The site considered here, on 7,8-dihydroneopterin aldolase from Actinomycetota, posed a problem of mixed chemistry. Its strands, loops and helices presented a phenylalanine and a proline among several lysines and an arginine, so a binder had to cover nonpolar surface while accommodating flexible, charged groups that are costly to strip of water. A nanobody was varied against this surface, each mutant being built on and compared with the best design so far, termed the baseline. All structures and binding outcomes were computed predictions, and none was measured.

The target sequence was: MSDKIIICGVSAKGFHGVLGREQRKGQKFIVDVELTLNLKKLNDDLNKTVNYADVVELINNHITGKPVLLIETLAENIGKDILRKYKKTSNVLVRVHKPKAPIAFRFKDIVVQIEIKK

The starting nanobody was: QVQLVESGGGLVQPGGSLRLSCAASGFTFSRTFMNWVRQPPGKGLEWVSGINQNGDFSTYADSVEGRFTIIRDNDKKMVYLQMTSLKTEDTAVYYCAKDGDFDDDDYDDFDDLVSEGQGTQVTVSS

Backbone model:
């Protein structure tokens, strides 16, 4: 298996990071998630699936909420929260992008990917 | 149309306290980071403090940290700045400002901030 709901590119300003500048000025973060659940035989019944609009809002609240030091922690917090709130989900993959990380070298993106199983 | 109306300024002695208020309208307040900025006499704008959408995370300029507290009330669409231990250096016109759209990825001091109000004068003098 598995069927998936994939949500790409949830972006907002957040204050995650270890540097004072990051915690004061913030920066753009981008989050993708993949929710693994059975999407067959739903009989067009909203109660048998996960409302992806709610998941987008959950992700946005994590990005814009209380900061953490590590994007690994942000990714883990999002994944755990999804699993706790959406019991139909057996597995969640979370990618957190930090494309504007204040590093003195050129790069296009930095991405942390965490996968959490029920 | 975005409107930000500041109030609560006044004349106070060093060591005193004031609470500034900002009434906001014309945008989705509960989804917008809010800020206070100030303009000291004869100087440019200086960022003072910011607060996230839910009000559970706040940031402060080094010069005011520990003395100023930013607070928001999303039901009333209000932002406040509680100022204590005021110094003569805090004399300025204070403006509240919303974050601009972040379509532009660059985050600079005031480049991404929108201030629409007349401001409120705070004067700290013995």
């Amino acid at each position: 298996m598995s069927d998936k709901i994939i949500i790409c590119g949830v972006s907002a300003k957040g204050f995650h990071g270890v540097l004072g500048r990051e915690q004061r000025k913030g920066q753009k973060f981008i989050v993708d998630v993949e929710l693994t659940l059975n999407l067959k035989k739903l009989n067009d019944d909203l109660n048998k699936t996960v409302n992806y609009a709610d998941v987008v809002e959950l992700i946005n609240n994590h990005i814009t909420g209380k900061p953490v030091l590590l994007i690994e922690t942000l990714a883990e917090n999002i994944g755990k929260d999804i699993l706790r709130k959406y019991k139909k989900t057996s597995n969640v993959l979370v990618r957190v992008h930090k494309p504007k990380a204040p590093i003195a070298f050129r790069f296009k993106d930095i991405v942390v990917q965490i996968e959490i199983k029920k | 149309q975005v409107q930000l109306v500041e109030s609560g300024g006044g004349l106070v002695q060093p060591g005193g306290s004031l609470r500034l208020s900002c009434a906001a309208s014309g945008f989705t307040f509960s989804r917008t980071f809010m800020n206070w900025v100030r303009q000291p006499p004869g100087k440019g704008l200086e960022w003072v403090s910011g607060i996230n959408q839910n009000g559970d995370f706040s940031t402060y300029a080094d010069s005011v940290e520990g003395r100023f507290t930013i607070i928001r009330d999303n039901d009333k669409k209000m932002v406040y700045l509680q100022m204590t231990s005021l110094k003569t250096e805090d004399t300025a016109v204070y403006y509240c400002a919303k974050d601009g759209d972040f379509d532009d990825d660059d985050y600079d001091d005031f480049d991404d901030l929108v201030s629409e109000g007349q401001g409120t004068q705070v004067t700290v003098s013995s």

Residues were numbered sequentially along each chain, without an antibody numbering scheme, and belong to the binder unless assigned to the target. In the starting model, Phe33, Phe57 and Thr59 surrounded target Phe15, Asn52 hydrogen-bonded to the backbone of target Thr64, and Asp99 formed a salt bridge with target Lys13.

With Asp56→Tyr + Phe57→Thr + Asp105→Gln, the predicted association seemed to deteriorate. Asp56 had rested against target Lys66, Phe57 had covered target Phe15 and Pro67, and Asp105 had grazed target Lys28. The mutant could not be placed reliably. Threonine probably offered too little surface to replace the ring, although that change was not tested alone.

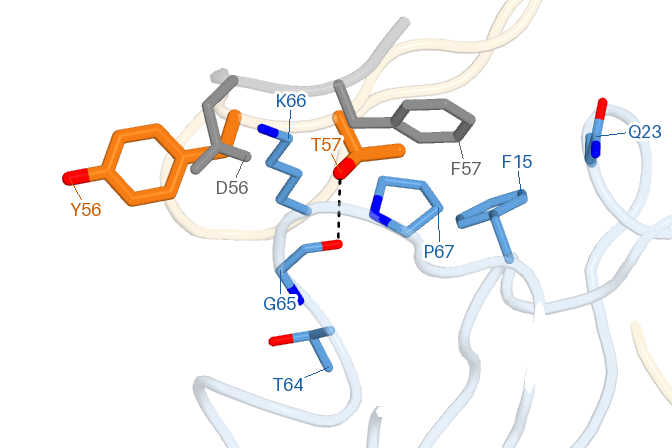
Phe57→Thr and Asp56→Tyr near target Phe15, Lys66 and Pro67, with old side chains in gray, new ones in orange and target residues in blue. Here and below, any dashes link polar atoms that lie close in one sampled model; the description keeps to bonds found in a majority of the models.

Phe33→Leu + Thr59→Ser + Asp109→Ser was predicted to be detrimental to binding, and no dependable arrangement emerged. Phe33 had lain against target Lys13, Phe15 and Thr64, and Thr59 against target Phe15 and Arg24, whereas Asp109 had no regular partner. Shrinking two side chains around the same target ring may have left it poorly covered.

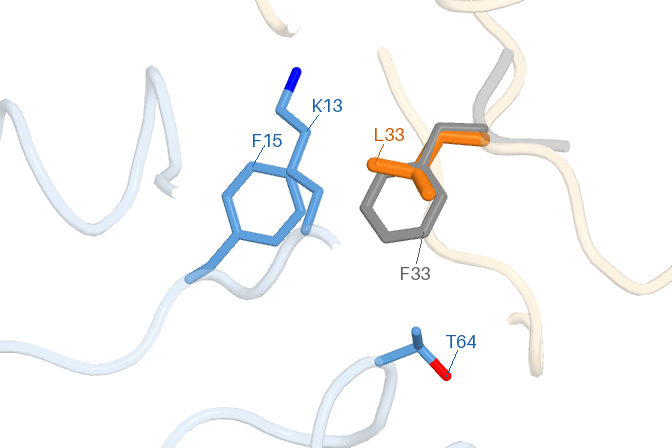
Phe33→Leu beside target Lys13, Phe15 and Thr64.

For Asp56→Glu + Thr59→Leu, binding was expected to be weaker than the baseline's. The mutant's position was uncertain, so the former contacts with target Lys66, Phe15 and Arg24 could not be followed. Since charge was conserved, side-chain size or shape was a plausible cause.

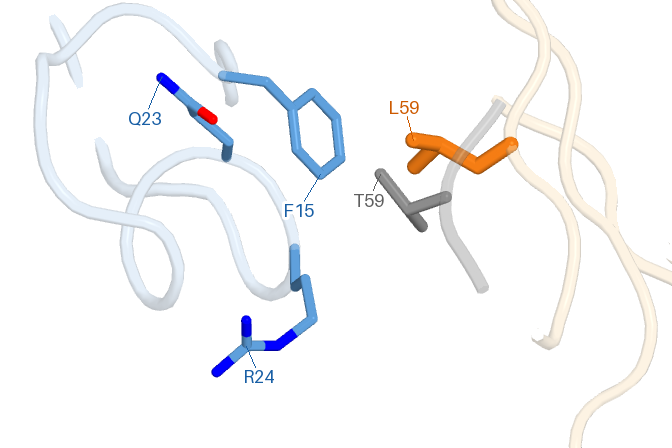
Thr59→Leu beside target Phe15, Gln23 and Arg24.

Asp56→Ile + Thr59→Ser + Asp99→Glu likely made the nanobody a looser binder, according to the prediction. Again no trustworthy complex resulted. Glutamate kept the charge that had paired with target Lys13, but its extra length might have misplaced it, and the other changes could equally have disturbed packing on target Lys66 and Phe15.

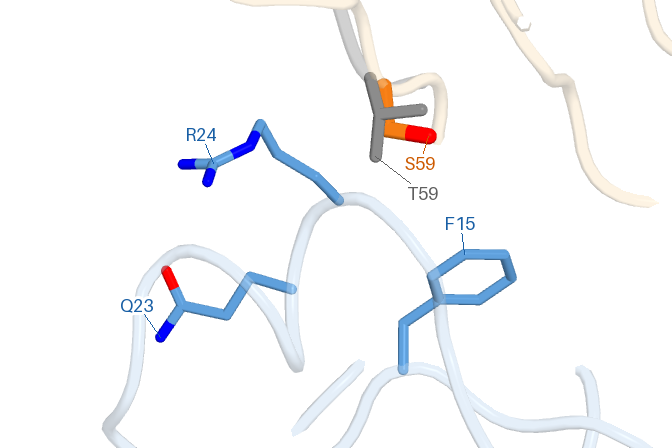
Thr59→Ser beside target Phe15, Gln23 and Arg24.

When Thr59→Tyr was introduced, the modelled complex was tighter, and this mutant became the baseline. Tyrosine gave up target Arg24 but stayed against target Phe15, where an aromatic ring could plausibly offer a broader face. Elsewhere, Gln53 and Asn54 gained hydrogen bonds to target Asn60 and Asn61, respectively, Phe57 reached target Gly65, and Phe33 left target Phe15. Part of the benefit may therefore have been indirect.

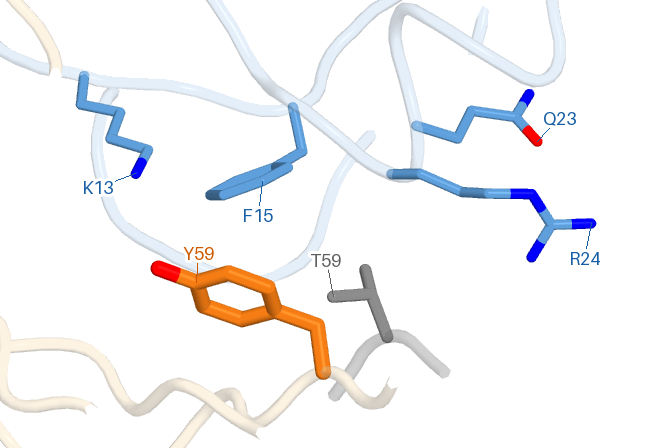
Thr59→Tyr among target Lys13, Phe15, Gln23 and Arg24.

With Arg31→Tyr + Gln53→Pro + Phe102→Leu, the computed association seemed to improve, and all three changes were kept. Phe102 had no stable contact in this baseline, whereas leucine settled against target Ser11, Ala12 and Lys28, perhaps fitting the strand surface more readily. Pro53 still leaned on target Thr64 without glutamine's hydrogen bonds, and Tyr31 brushed target Glu57. Phe33 regained target Phe15 and Asp56 met target Lys66, while the recent contacts with target Asn61 and Gly65 lapsed. Packing apparently outweighed the lost hydrogen bonds.

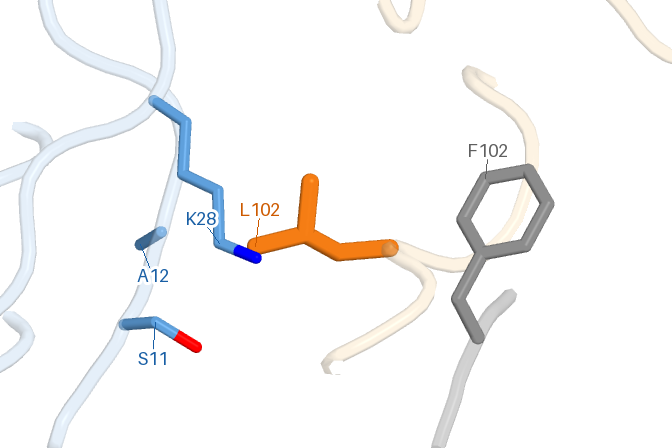
Phe102→Leu beside target Ser11, Ala12 and Lys28.

Asn54→Lys + Phe57→Tyr + Phe110→Trp was predicted to benefit binding and was carried forward. Tyr57 preserved the ring's contacts with target Phe15 and Pro67 and added a hydrogen bond to the backbone of target Gln23. Leu102 also reached target Lys13, and Asp103 formed a salt bridge with target Lys28. Positions 54 and 110 had no consistent contact before or after, making the new hydroxyl the simplest, though unproven, explanation.

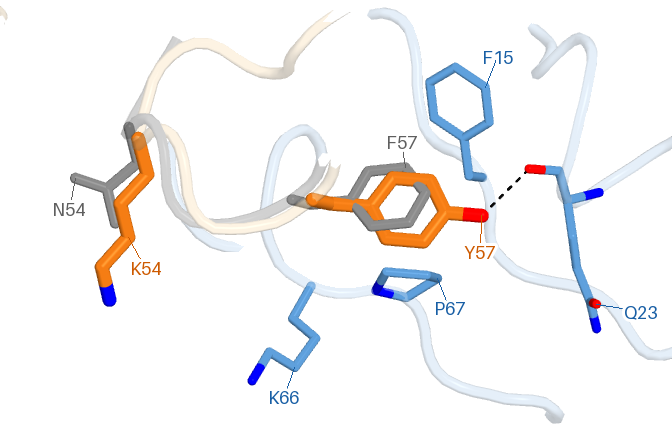
Phe57→Tyr and Asn54→Lys, shown with target Phe15, Gln23, Lys66 and Pro67.

For Tyr59→Phe + Leu102→Asp + Tyr107→Asp, expected binding fell below the baseline's. Tyr59 had by now acquired a hydrogen bond to target Lys13, which phenylalanine could not make. Asp102 abandoned leucine's packing on target Ala12, Lys13 and Lys28, and position 107 lost its faint contacts. The binder shifted, drawing Tyr57 away from target Phe15 and Gln23. Nearby lysines, it appeared, did not guarantee a carboxylate a partner.

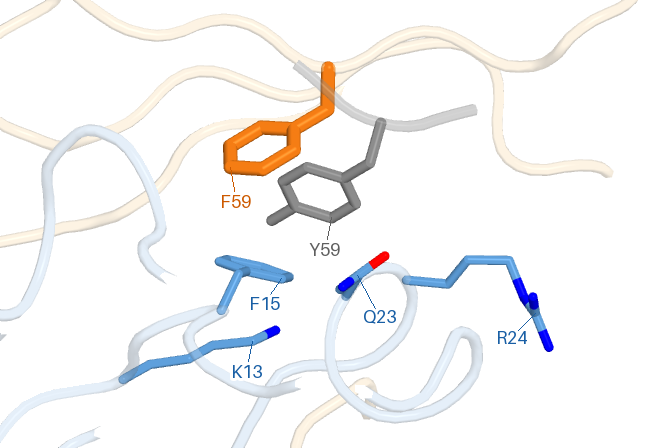
Tyr59→Phe among target Lys13, Phe15, Gln23 and Arg24.

Tyr59→Thr + Asp106→Tyr + Asp112→Asn left the nanobody neither tighter nor looser in the prediction, and the baseline stood. Thr59 lay against target Arg24 instead of engaging target Lys13 and Phe15. Tyr106 only skimmed target Lys28 and Lys100, and position 112 remained without a partner.

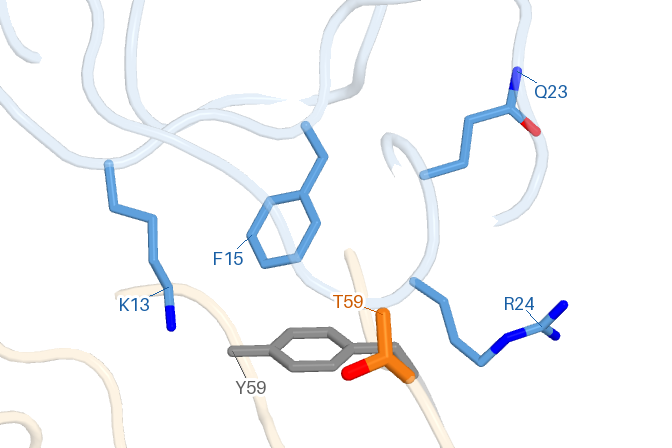
Tyr59→Thr among target Lys13, Phe15, Gln23 and Arg24.

When Tyr31→Leu + Asp103→Ile + Asp105→Leu was introduced, the modelled complex was weaker. The light touch on target Glu57 and the salt bridge from Asp103 to target Lys28 disappeared, and the binder moved. Leu105 packed against that lysine and made a backbone hydrogen bond to it, but this seemingly did not compensate.

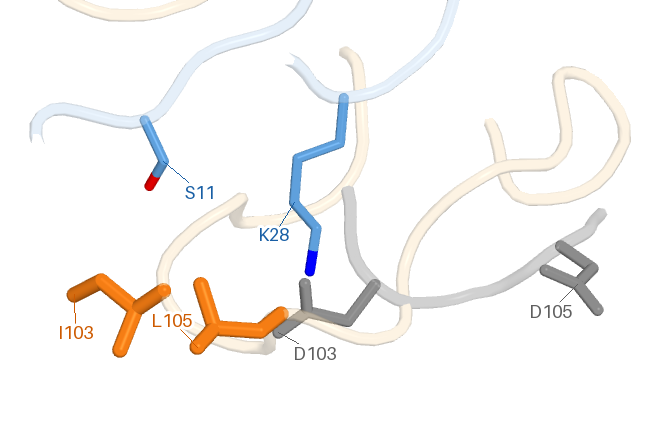
Asp105→Leu and Asp103→Ile near target Ser11 and Lys28, with the old binder superimposed on the new pose.

With Tyr59→Thr alone, the predicted association seemed to hold, and tyrosine was retained. Threonine again exchanged target Lys13 and Phe15 for target Arg24. Reversing an earlier gain thus had no evident cost, suggesting that the value of Tyr59 depended on the surrounding sequence.

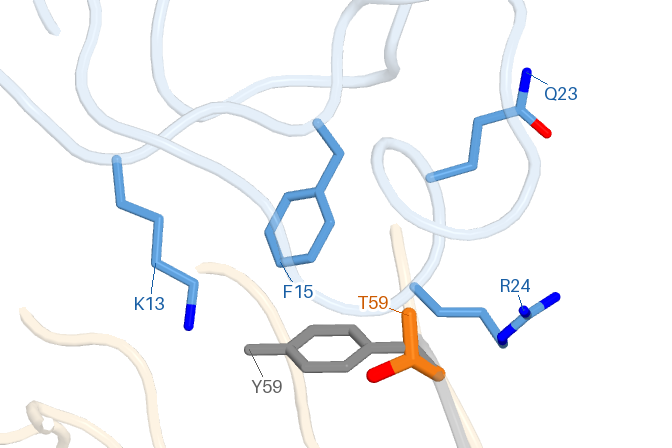
The single change Tyr59→Thr, shown with target Lys13, Phe15, Gln23 and Arg24.

Asp106→Tyr + Tyr107→Asp + Trp110→Ile was computed to be beneficial and gave the next baseline. Tyr106 lay against target Lys13, Asp107 grazed target Lys25, and Ile110 found no lasting contact. The unchanged Asp108 now packed against both lysines and formed a salt bridge with target Lys13, while Leu102 left that residue and Asp103 lost its bridge to target Lys28. Exchanging the ring and the acid may have reorganized the loop to suit this basic patch.

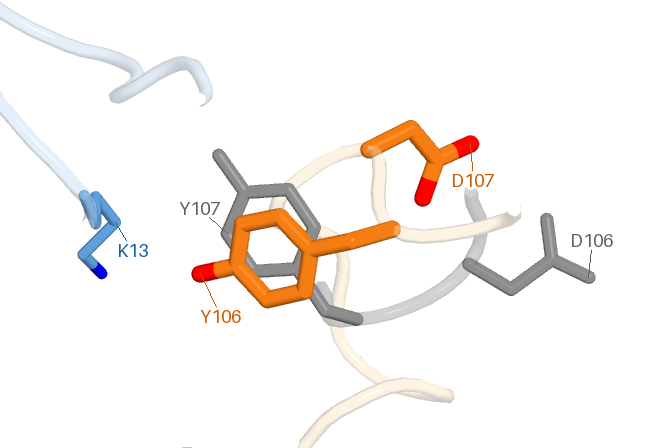
Tyr107→Asp and Asp106→Tyr near target Lys13, with the old binder superimposed on the new pose.

For Tyr31→Lys + Tyr59→Thr + Leu102→Phe, binding was expected to be weaker than the baseline's. Lys31 replaced what had become a hydrogen bond to target Glu57 with a salt bridge, but Thr59 lacked the bond to target Lys13, and Phe102 traded target Ser11 and Ala12 for target Lys13. Tyr106 lost that lysine, and Asp108 lost target Lys25 and Gly26. The bulkier residue at 102 possibly displaced the neighbouring loop residues.

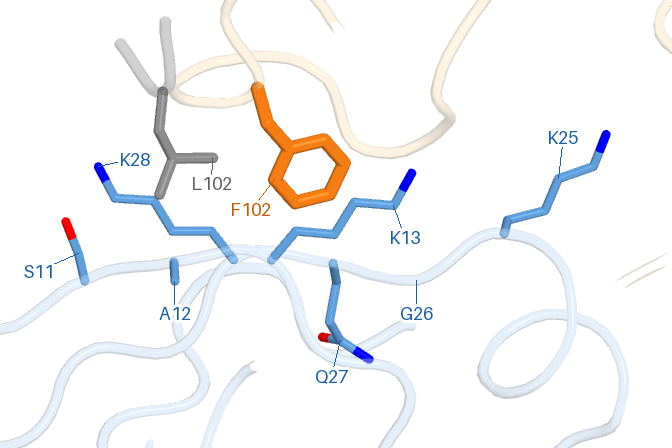
Leu102→Phe among target Ser11, Ala12, Lys13, Lys25, Gly26 and Lys28.

Phe33→Val + Tyr59→Val was predicted to make a far looser binder. Val33 kept target Phe15 but no longer reached target Lys13 or Thr64, Val59 touched only target Arg24, and Asp108 disengaged from target Lys13 and Lys25. Target Lys13 thus lost several partners at once. Because the similarly sized threonine had been tolerated at 59, suspicion fell on position 33, although that comparison involved an earlier baseline.

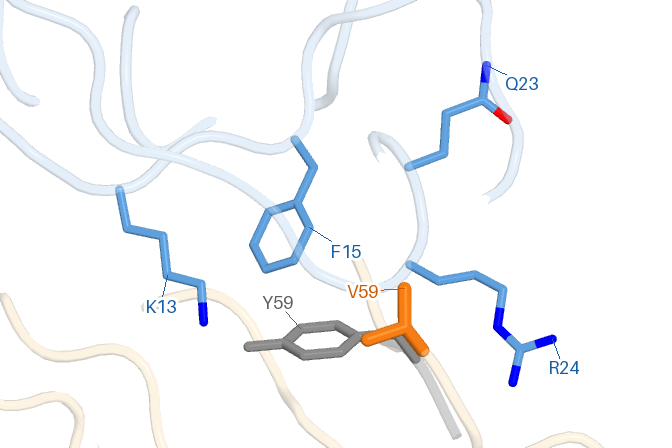
Tyr59→Val among target Lys13, Phe15, Gln23 and Arg24.

When Leu102→Pro + Tyr106→Asn was introduced, the computed complex was weaker. Proline kept only a glancing contact with target Lys28, and asparagine did not replace the ring against target Lys13. Asp108 lost its salt bridge to that lysine and its hydrogen bond to the backbone of target Gly26, suggesting that nonpolar packing had helped to position it.

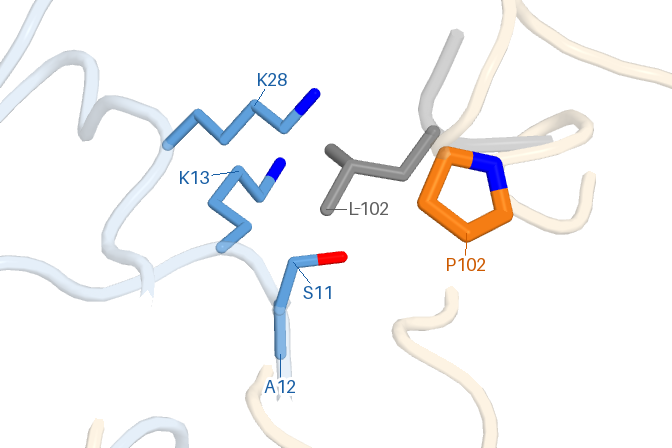
Leu102→Pro beside target Ser11, Ala12, Lys13 and Lys28.

With Asp101→Pro + Asp112→Asn, the predicted association seemed to improve, and both changes were adopted. Neither position engaged the target consistently before or after, so the contacts did not explain the result. Stiffening of the loop by proline remained a conjecture.

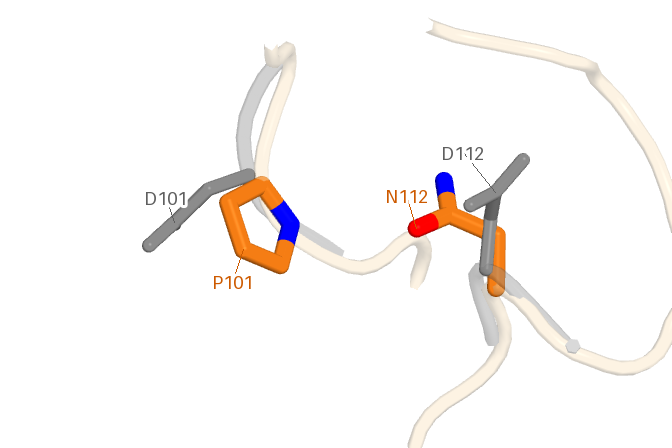
Asp101→Pro and Asp112→Asn, with no target residue near enough to be drawn.

This mutant was the best design overall, with a confidently modelled interface and predicted binding far better than at the start. Its sequence was: QVQLVESGGGLVQPGGSLRLSCAASGFTFSYTFMNWVRQPPGKGLEWVSGINPKGDYSYYADSVEGRFTIIRDNDKKMVYLQMTSLKTEDTAVYYCAKDGPLDDDYDDDIDNLVSEGQGTQVTVSS

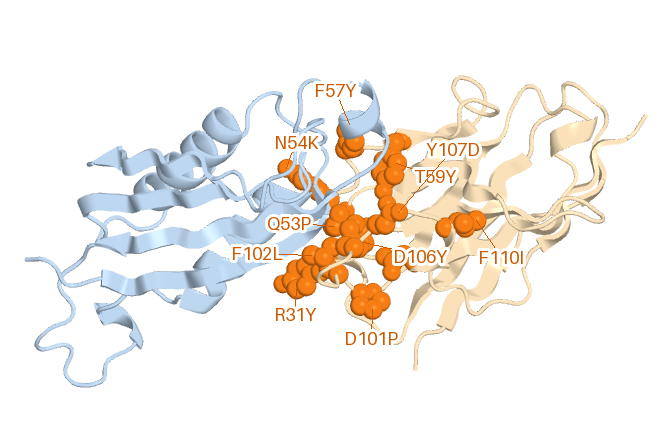
The whole final complex, with the target in pale blue, the binder in pale orange and side chains that differ from the start as orange spheres.

Taken together, the predictions favored aromatic side chains around target Phe15. Phe33 also spanned target Lys13 and Thr64, Tyr57 covered target Pro67 and bonded to the backbone of target Gln23, and the more replaceable Tyr59 bonded to target Lys13. Alongside them, Asn52 and Pro53 held target Thr64, Asp56 met target Lys66, and Tyr31 bonded to target Glu57.

The target's lysines were best served by packing combined with well-placed acids. Leu102 lay on target Ser11, Ala12 and Lys28, and Tyr106 on target Lys13, while salt bridges in the final model joined Asp99 and Asp108 to target Lys13, Asp107 to target Lys25, and Asp104 to target Lys28. The predictions disfavored mutants that shrank the rings at 33 or 57, replaced Asp56, exchanged Leu102 for aspartate, proline or phenylalanine, or made the acids at 103 and 105 nonpolar, although each of these cautions rested on changes made in combination.